# Substitutions in a minibinder against CyaY

The target was CyaY, an iron-sulfur cluster assembly protein from Alteromonadales. The site covered a face of its beta sheet, along with neighbouring loops and a short helical turn.

Target sequence: MQDHEYHEIAEATIWAIEAAFENTGIDIDSECDGDMLEITFPNRTVMVINKQPPLQQIWVATKFNGHHFEYRDGQWIDNRTGAELWQLLTESGSKQAEQDLTLDAQS

Starting binder, 81 residues: NKKKKKKELEKEVEKMMEEIYEKLKELKKYLSEEDFNGLATFVTRVFRDALANNDDPEIILEILENMKELLDEIEKKLEKQ

In silico complex, binder last:
Amino acid sequence: MQDHEYHEIAEATIWAIEAAFENTGIDIDSECDGDMLEITFPNRTVMVINKQPPLQQIWVATKFNGHHFEYRDGQWIDNRTGAELWQLLTESGSKQAEQDLTLDAQS
Amino acid sequence: NKKKKKKELEKEVEKMMEEIYEKLKELKKYLSEEDFNGLATFVTRVFRDALANNDDPEIILEILENMKELLDEIEKKLEKQ
Repeated sequence: MQDHEYHEIAEATIWAIEAAFENTGIDIDSECDGDMLEITFPNRTVMVINKQPPLQQIWVATKFNGHHFEYRDGQWIDNRTGAELWQLLTESGSKQAEQDLTLDAQS
Repeated sequence: NKKKKKKELEKEVEKMMEEIYEKLKELKKYLSEEDFNGLATFVTRVFRDALANNDDPEIILEILENMKELLDEIEKKLEKQ
């Protein structure tokens, strides 16, 4: 993937994540500049999502672990577990928000 | 016994943090200024947030080990250049 294509796709993805969390109606604080998104949940725990251009990855650091996502066939896939990005965000986001969430790219 | 294990894990966390910073410095010569600054900011942010998220050094250590694996992956890719 060309470098400019990576940046465009990764930045769009990161902004979509911020928008999806806002659309939940949960009282979160977010800081997003397209390169990095930091979400502070009501219980004061934090999640960080950021670009990793050297590997053309998106990285997510949750309260519980770190995850390395590679872009494969239109999806971001964890290169260790095979988990899809929005599935991970839903699982970890629900735990950190302490309520059931559904997060997806179509918000 | 739990207090002793916790103190040992806290030492391991400190050692891992030092190793991660040393690896980050080594990567500087392979990365553009922009990529290095982004990586360094991320590393610092993840350390801060891991400490804020958890009092349990075992969980913190798992997050740091994942971070070290990232840096190793970057190094392996760049050494092939």

All structures and binding effects described here were computed, and nothing was measured.

At the start, binder helix 2 lay across target Met36, Glu38 and Trp59, while helix 3 ran from target Phe64 past His68 to Pro54 and Leu55. Each round modified the current lead, meaning the best design up to that point, and was compared with it.

## Round 1: I59G/N66S

Due to I59G/N66S, the predicted interaction was greatly reinforced. Binder Ser66 kept asparagine's hydrogen bonds to target Gly66 and His68, added one to Trp59, and bonded to His68 through its own backbone. The shorter side chain may have let the helix sit closer, although the substitutions were not separated. Binder position 59 stayed marginal, while binder Asp55 and Asp56 gained contact with target Lys63. This became the current lead.

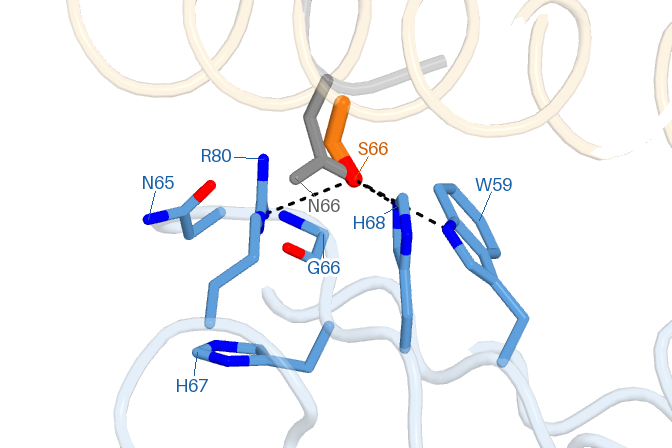
N66S, with the old side chain gray, the new one orange, and target residues including Trp59, Gly66 and His68 blue. Dashes in these pictures mark polar contacts in a single prediction; only those that persist from model to model count as bonds in the text.

## Round 2: R45L/S66D/L70K

The binder with R45L/S66D/L70K was predicted to underperform the current lead badly. It could not be placed reliably, so its contacts were unknown. Plausible causes included removing the salt bridge to target Glu38 and putting charges beside target Trp59.

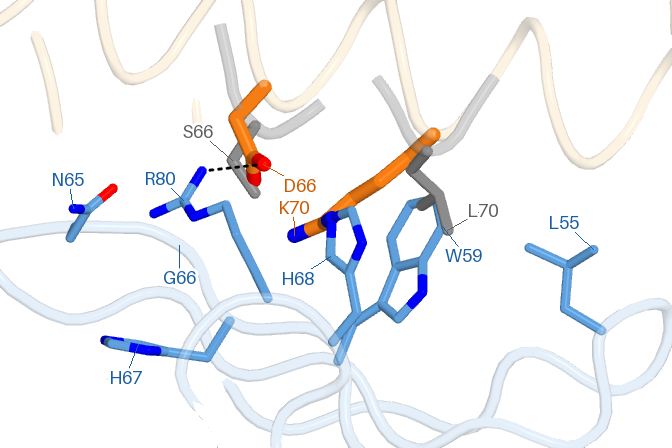
S66D and L70K near target Leu55, Trp59 and His68.

## Round 3: L31I/D49H

The predicted outcome of L31I/D49H was a loss of binding. Binder His49 removed a like-charge pairing with target Glu38 and met Val46, but binder Ile31 lost leucine's contact with target Pro54. Relieving the apparent repulsion was not enough to make the pair favorable.

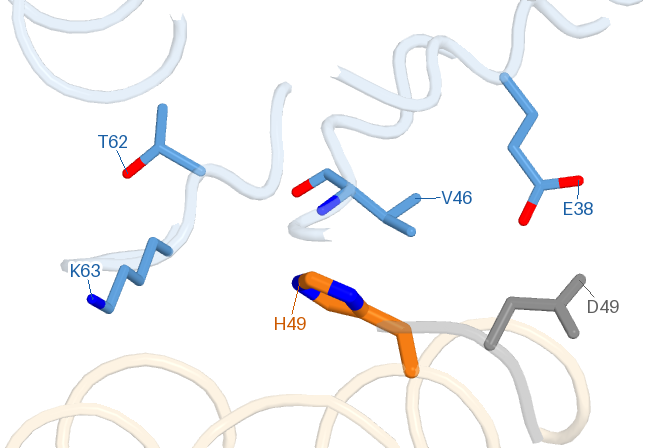
D49H near target Glu38 and Val46.

## Round 4: L31I/R45K/S66G

Due to L31I/R45K/S66G, the modelled interaction was severely undermined. Binder Lys45 preserved the salt bridge to target Glu38, but binder Ile31 again missed target Pro54. Binder Gly66, lacking a hydroxyl, kept only the backbone bond to target His68. Glycine also tends to destabilize helices, which may have contributed.

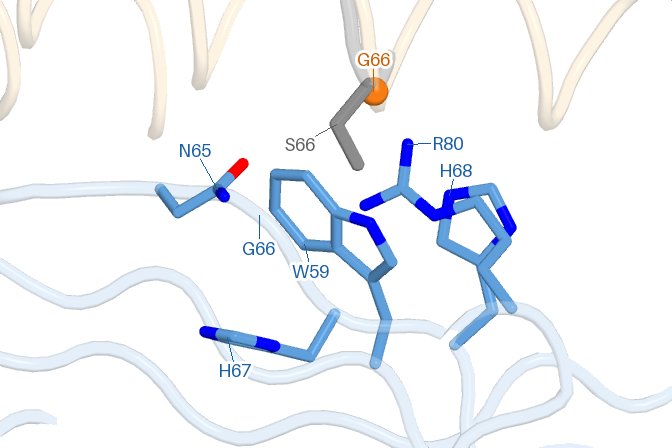
S66G beside target Trp59, Gly66 and His68.

## Round 5: I63V/S66D

The binder with I63V/S66D fell short of the current lead in predicted binding. Binder Val63 still touched target Asn65. Binder Asp66 gained a hydrogen bond to that residue and a salt bridge to target Arg80, but lost serine's side-chain bonds to Trp59 and His68, apparently a poor exchange.

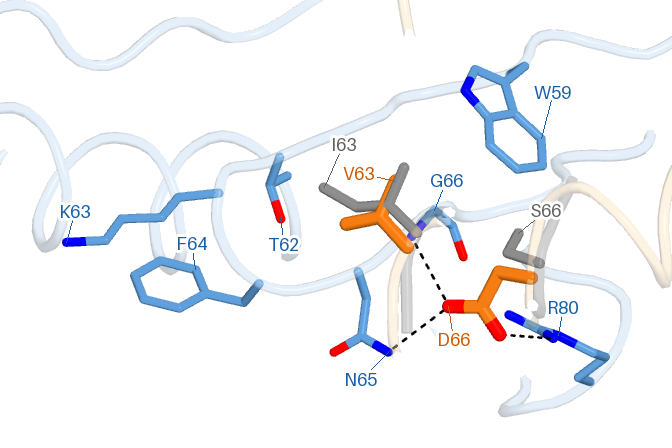
S66D and I63V near target Trp59, Asn65 and Arg80.

## Round 6: R45L/E73K

The outcome of R45L/E73K was a large loss of computed binding. Binder Leu45 rested against target Met36, Glu38 and Val48 but could form no salt bridge. Binder Lys73 only grazed the surface, giving up glutamate's hydrogen bonds to target His68 and Asn79. Either loss could have mattered.

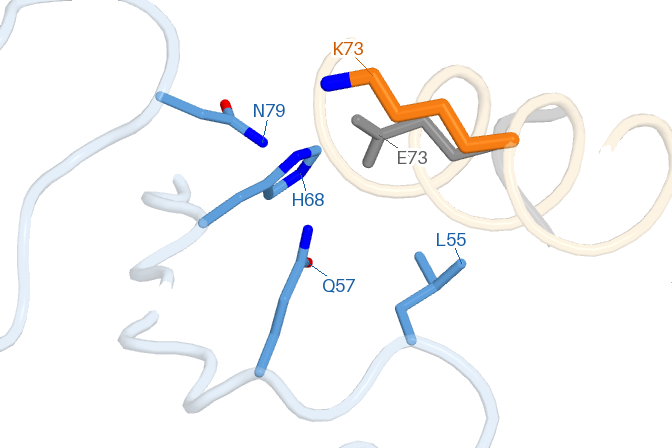
E73K near target Leu55, His68 and Asn79.

## Round 7: F42M/D49A

With F42M/D49A, the predicted interaction was essentially undisturbed. Binder Met42 retained phenylalanine's contacts with target Met36, Asn50 and Trp59, suggesting that an aromatic ring was dispensable there. Binder Ala49 touched target Val46 instead of Glu38. Neither substitution was carried forward.

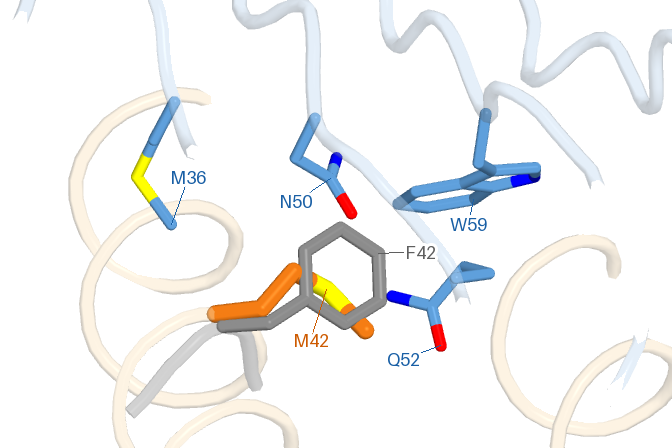
F42M among target Met36, Asn50, Gln52 and Trp59.

## Round 8: D35E/R45K

The binder with D35E/R45K was predicted to underperform the current lead. The longer Glu35 of the binder lost contact with target Pro54, while binder Lys45 still paired with target Glu38. Binder Asp55 and Asp56 also let go of target Lys63, so even conservative substitutions came with changes elsewhere.

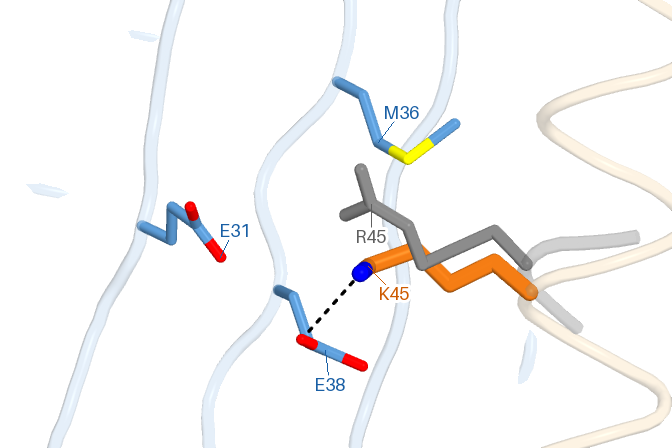
R45K near target Glu31, Met36 and Glu38.

## Round 9: I63E/E69D

The outcome of I63E/E69D was a steep loss of predicted binding, with no dependable model of the complex. Binder Ile63 had lain against target Asn65, and binder Glu69 had paired with target Arg80. Burying a charge at the first position or shortening the reach of the second might have been responsible.

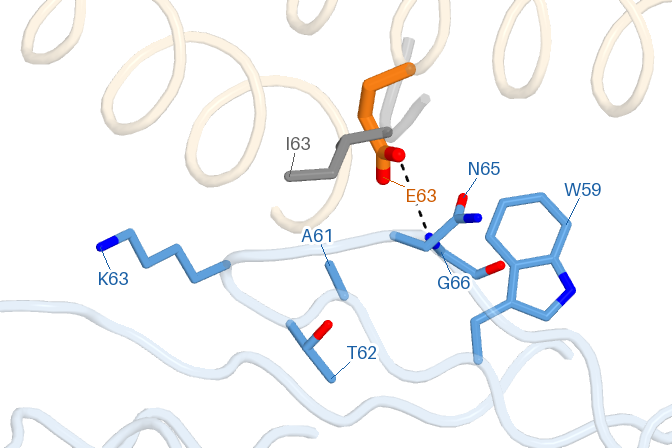
I63E near target Trp59, Ala61 and Asn65.

## Round 10: L31F/D49S

Due to L31F/D49S, the computed interaction was undermined. Binder Phe31 still reached target Pro54, but binder Asp35 no longer did, perhaps displaced by the ring. Binder Ser49 met target Val46, and the adjoining binder loop gained contacts through Asn53 while losing those of Asp55 and Asp56 to target Lys63.

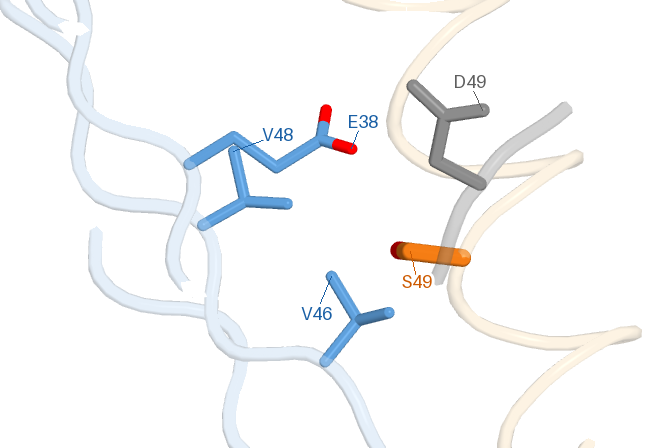
D49S beside target Glu38, Val46 and Val48.

## Round 11: S66I/K77M

The binder with S66I/K77M trailed far behind the current lead in predicted binding. Binder Ile66 touched target Asn65 and Gly66 but made none of serine's hydrogen bonds. Binder Met77 stayed on target Leu55 without lysine's bond to the Pro54 backbone. Nonpolar contact seemingly could not replace the lost bonds.

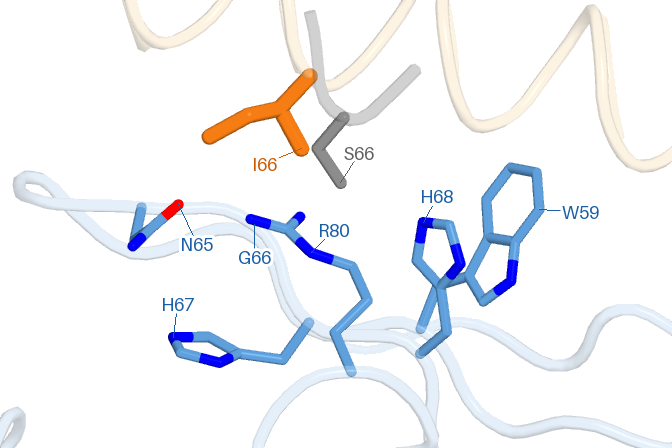
S66I near target Trp59, Asn65, Gly66 and His68.

## Round 12: D49I/N53S/E73Q

The modelled outcome of D49I/N53S/E73Q was a loss of binding. Binder Ile49 met target Val46 and Val48, and binder Ser53 made no lasting contact. Binder Gln73 hydrogen-bonded to target Gln57 in place of Asn79. These local changes did not clearly explain the decline, though binder Asp55 and Asp56 again lost target Lys63.

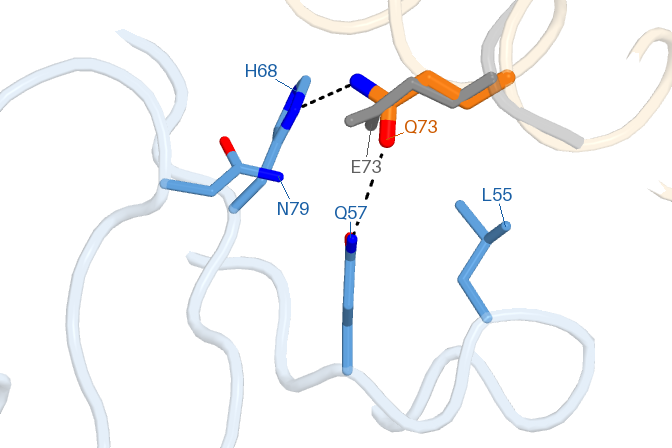
E73Q among target Leu55, Gln57, His68 and Asn79.

## Round 13: D55G/I63L/S66G

Due to D55G/I63L/S66G, the predicted interaction was sharply weakened. Binder Gly55 lost the salt bridge to target Lys63, and binder Gly66 lost the side-chain bonds to target Trp59 and His68. Binder Leu63 added contact with target Ala61, apparently too little to compensate.

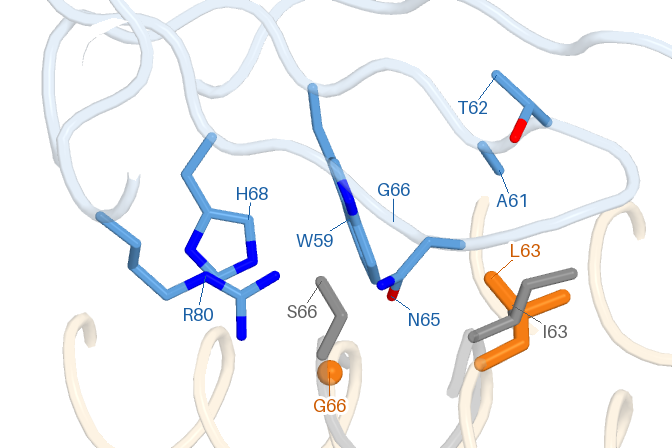
S66G and I63L near target Trp59, Ala61, Asn65 and His68.

## Round 14: D56G/E62N

The binder with D56G/E62N was computed to underperform the current lead. Binder Asn62 added a hydrogen bond to the backbone of target Phe64. However, binder Gly56 lost contact with target Lys63, and binder Asn54 lost its bond to that residue's backbone. Glycine may have loosened the loop.

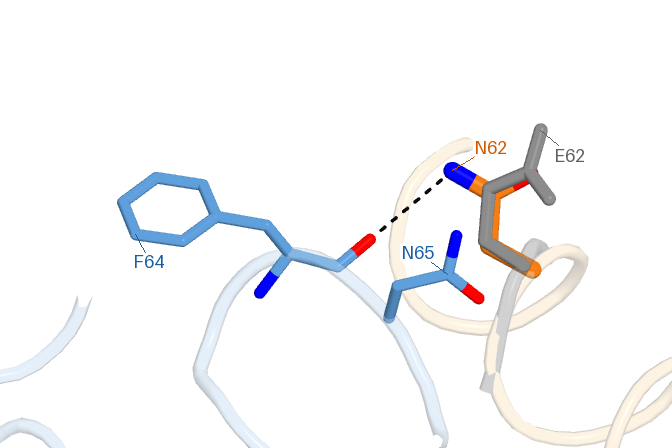
E62N beside target Phe64 and Asn65.

## Round 15: L39Y/D56I/E73F

The outcome of L39Y/D56I/E73F was a large loss of predicted binding. The binder shifted, with its Tyr39 on target Pro54 and neither its Ile56 nor its Phe73 steadily engaged. New backbone bonds formed with target Thr62 and Lys63, but binder Leu31 and Asp35 left target Pro54, and binder Phe42 left target Trp59. The added bulk may not have fitted the original arrangement.

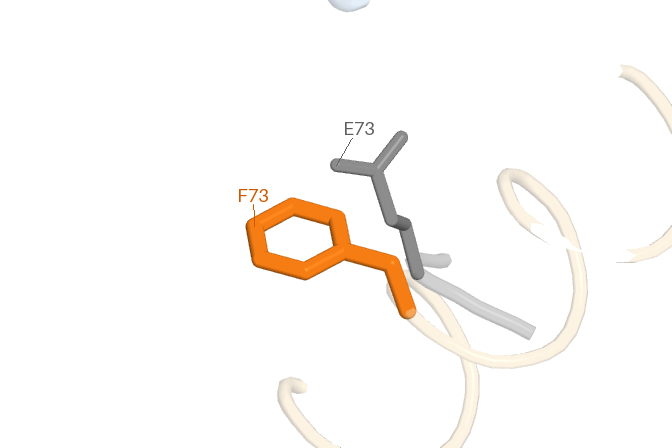
E73F with the old binder laid onto the new pose, and no target residue near enough to draw.

## Round 16: N1S/E62N

Due to N1S/E62N, the modelled interaction was reinforced. Binder Asn62 again bonded to the backbone of target Phe64, and this time the contacts with target Lys63 survived. An amide can donate a hydrogen bond to a backbone carbonyl, which a carboxylate cannot. Since binder residue 1 made no lasting contact, E62N was the likelier contributor, and D56G the likelier problem in round 14. This became the current lead.

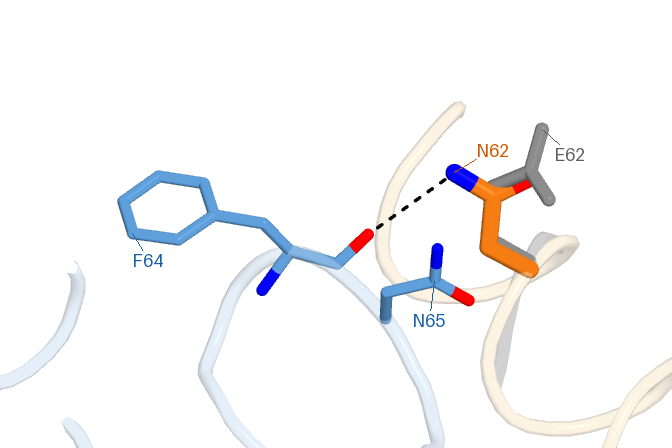
E62N with target Phe64 and Asn65.

## Round 17: E22K/N53S

The binder with E22K/N53S roughly matched the current lead in predicted binding. Binder position 22 stayed out of the interface, and binder Ser53, like asparagine, only brushed target Arg44, Thr45 and Val46. The pair was not kept.

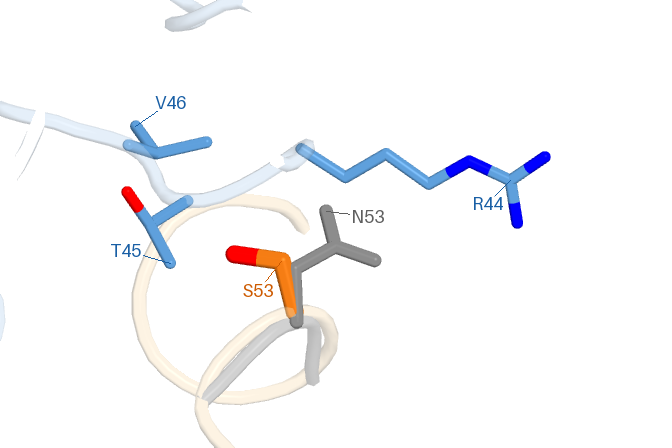
N53S near target Arg44, Thr45 and Val46.

## Round 18: K25E/F42L/E73M

The predicted outcome of K25E/F42L/E73M was a gain in binding. Binder Leu42 kept contact with target Met36, Asn50 and Trp59. Binder Met73 gave up a hydrogen bond to target Gln57 and lay against Leu55 and His68, which may suit a flexible nonpolar chain. Binder Glu25 stayed off the target. No substitution was isolated, and all three were carried forward.

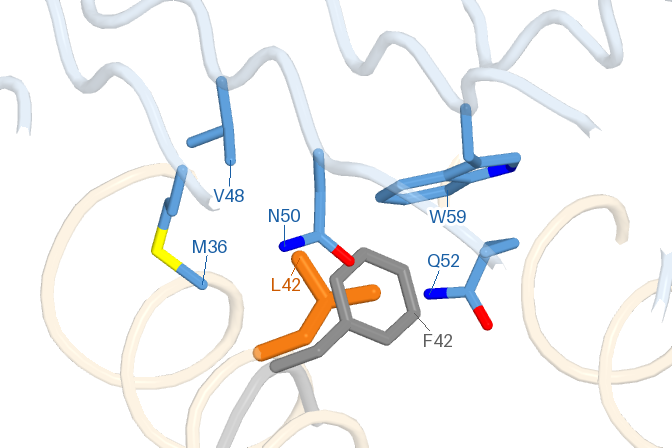
F42L among target Met36, Val48, Asn50 and Trp59.

## The final design

The best design came from round 18 and carried N1S/K25E/F42L/I59G/E62N/N66S/E73M. It was predicted to bind far better than the start, with a confidently modelled interface.

Final sequence: SKKKKKKELEKEVEKMMEEIYEKLEELKKYLSEEDFNGLATLVTRVFRDALANNDDPEGILNILESMKELLDMIEKKLEKQ

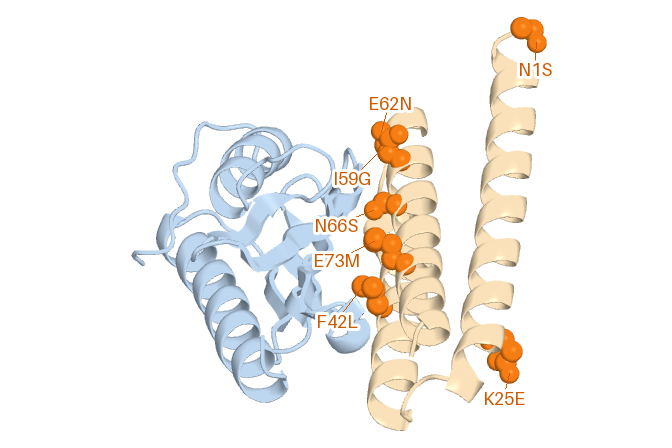
The final complex, with the target pale blue, the binder pale orange, and side chains that differ from the start as orange spheres.

## What this target wants from a binder

The predictions favored a small hydrogen-bonding side chain at binder position 66, where serine engaged target Trp59, Gly66 and His68. Nonpolar binder residues at 42, 46, 67 and 70 covered target Trp59, and position 42 needed no ring. Binder Leu31, Asp35, Met73, Ile74 and Lys77 surrounded the target's Pro54 and Leu55 patch.

Around the edge, the favored design paired binder Arg45 with target Glu31 and Glu38, and binder Glu69 with target Arg80. Binder Asn54 and Asp55 held target Lys63, while binder Asn62 and Ile63 engaged the target's Phe64 and Asn65 stretch.

Because substitutions came in groups, individual warnings remain inferences. On the binder, the predictions disfavored designs with Asp, Gly or Ile at 66, Lys or Phe at 73, Leu or Lys at 45, a charge at 63 or 70, or glycine at 55 or 56. No design replacing binder Asp49 improved, despite its closeness to target Glu38. Overall, the predictions favored moderately sized nonpolar side chains on the hydrophobic patches, with short polar ones bonding to the target's exposed backbone.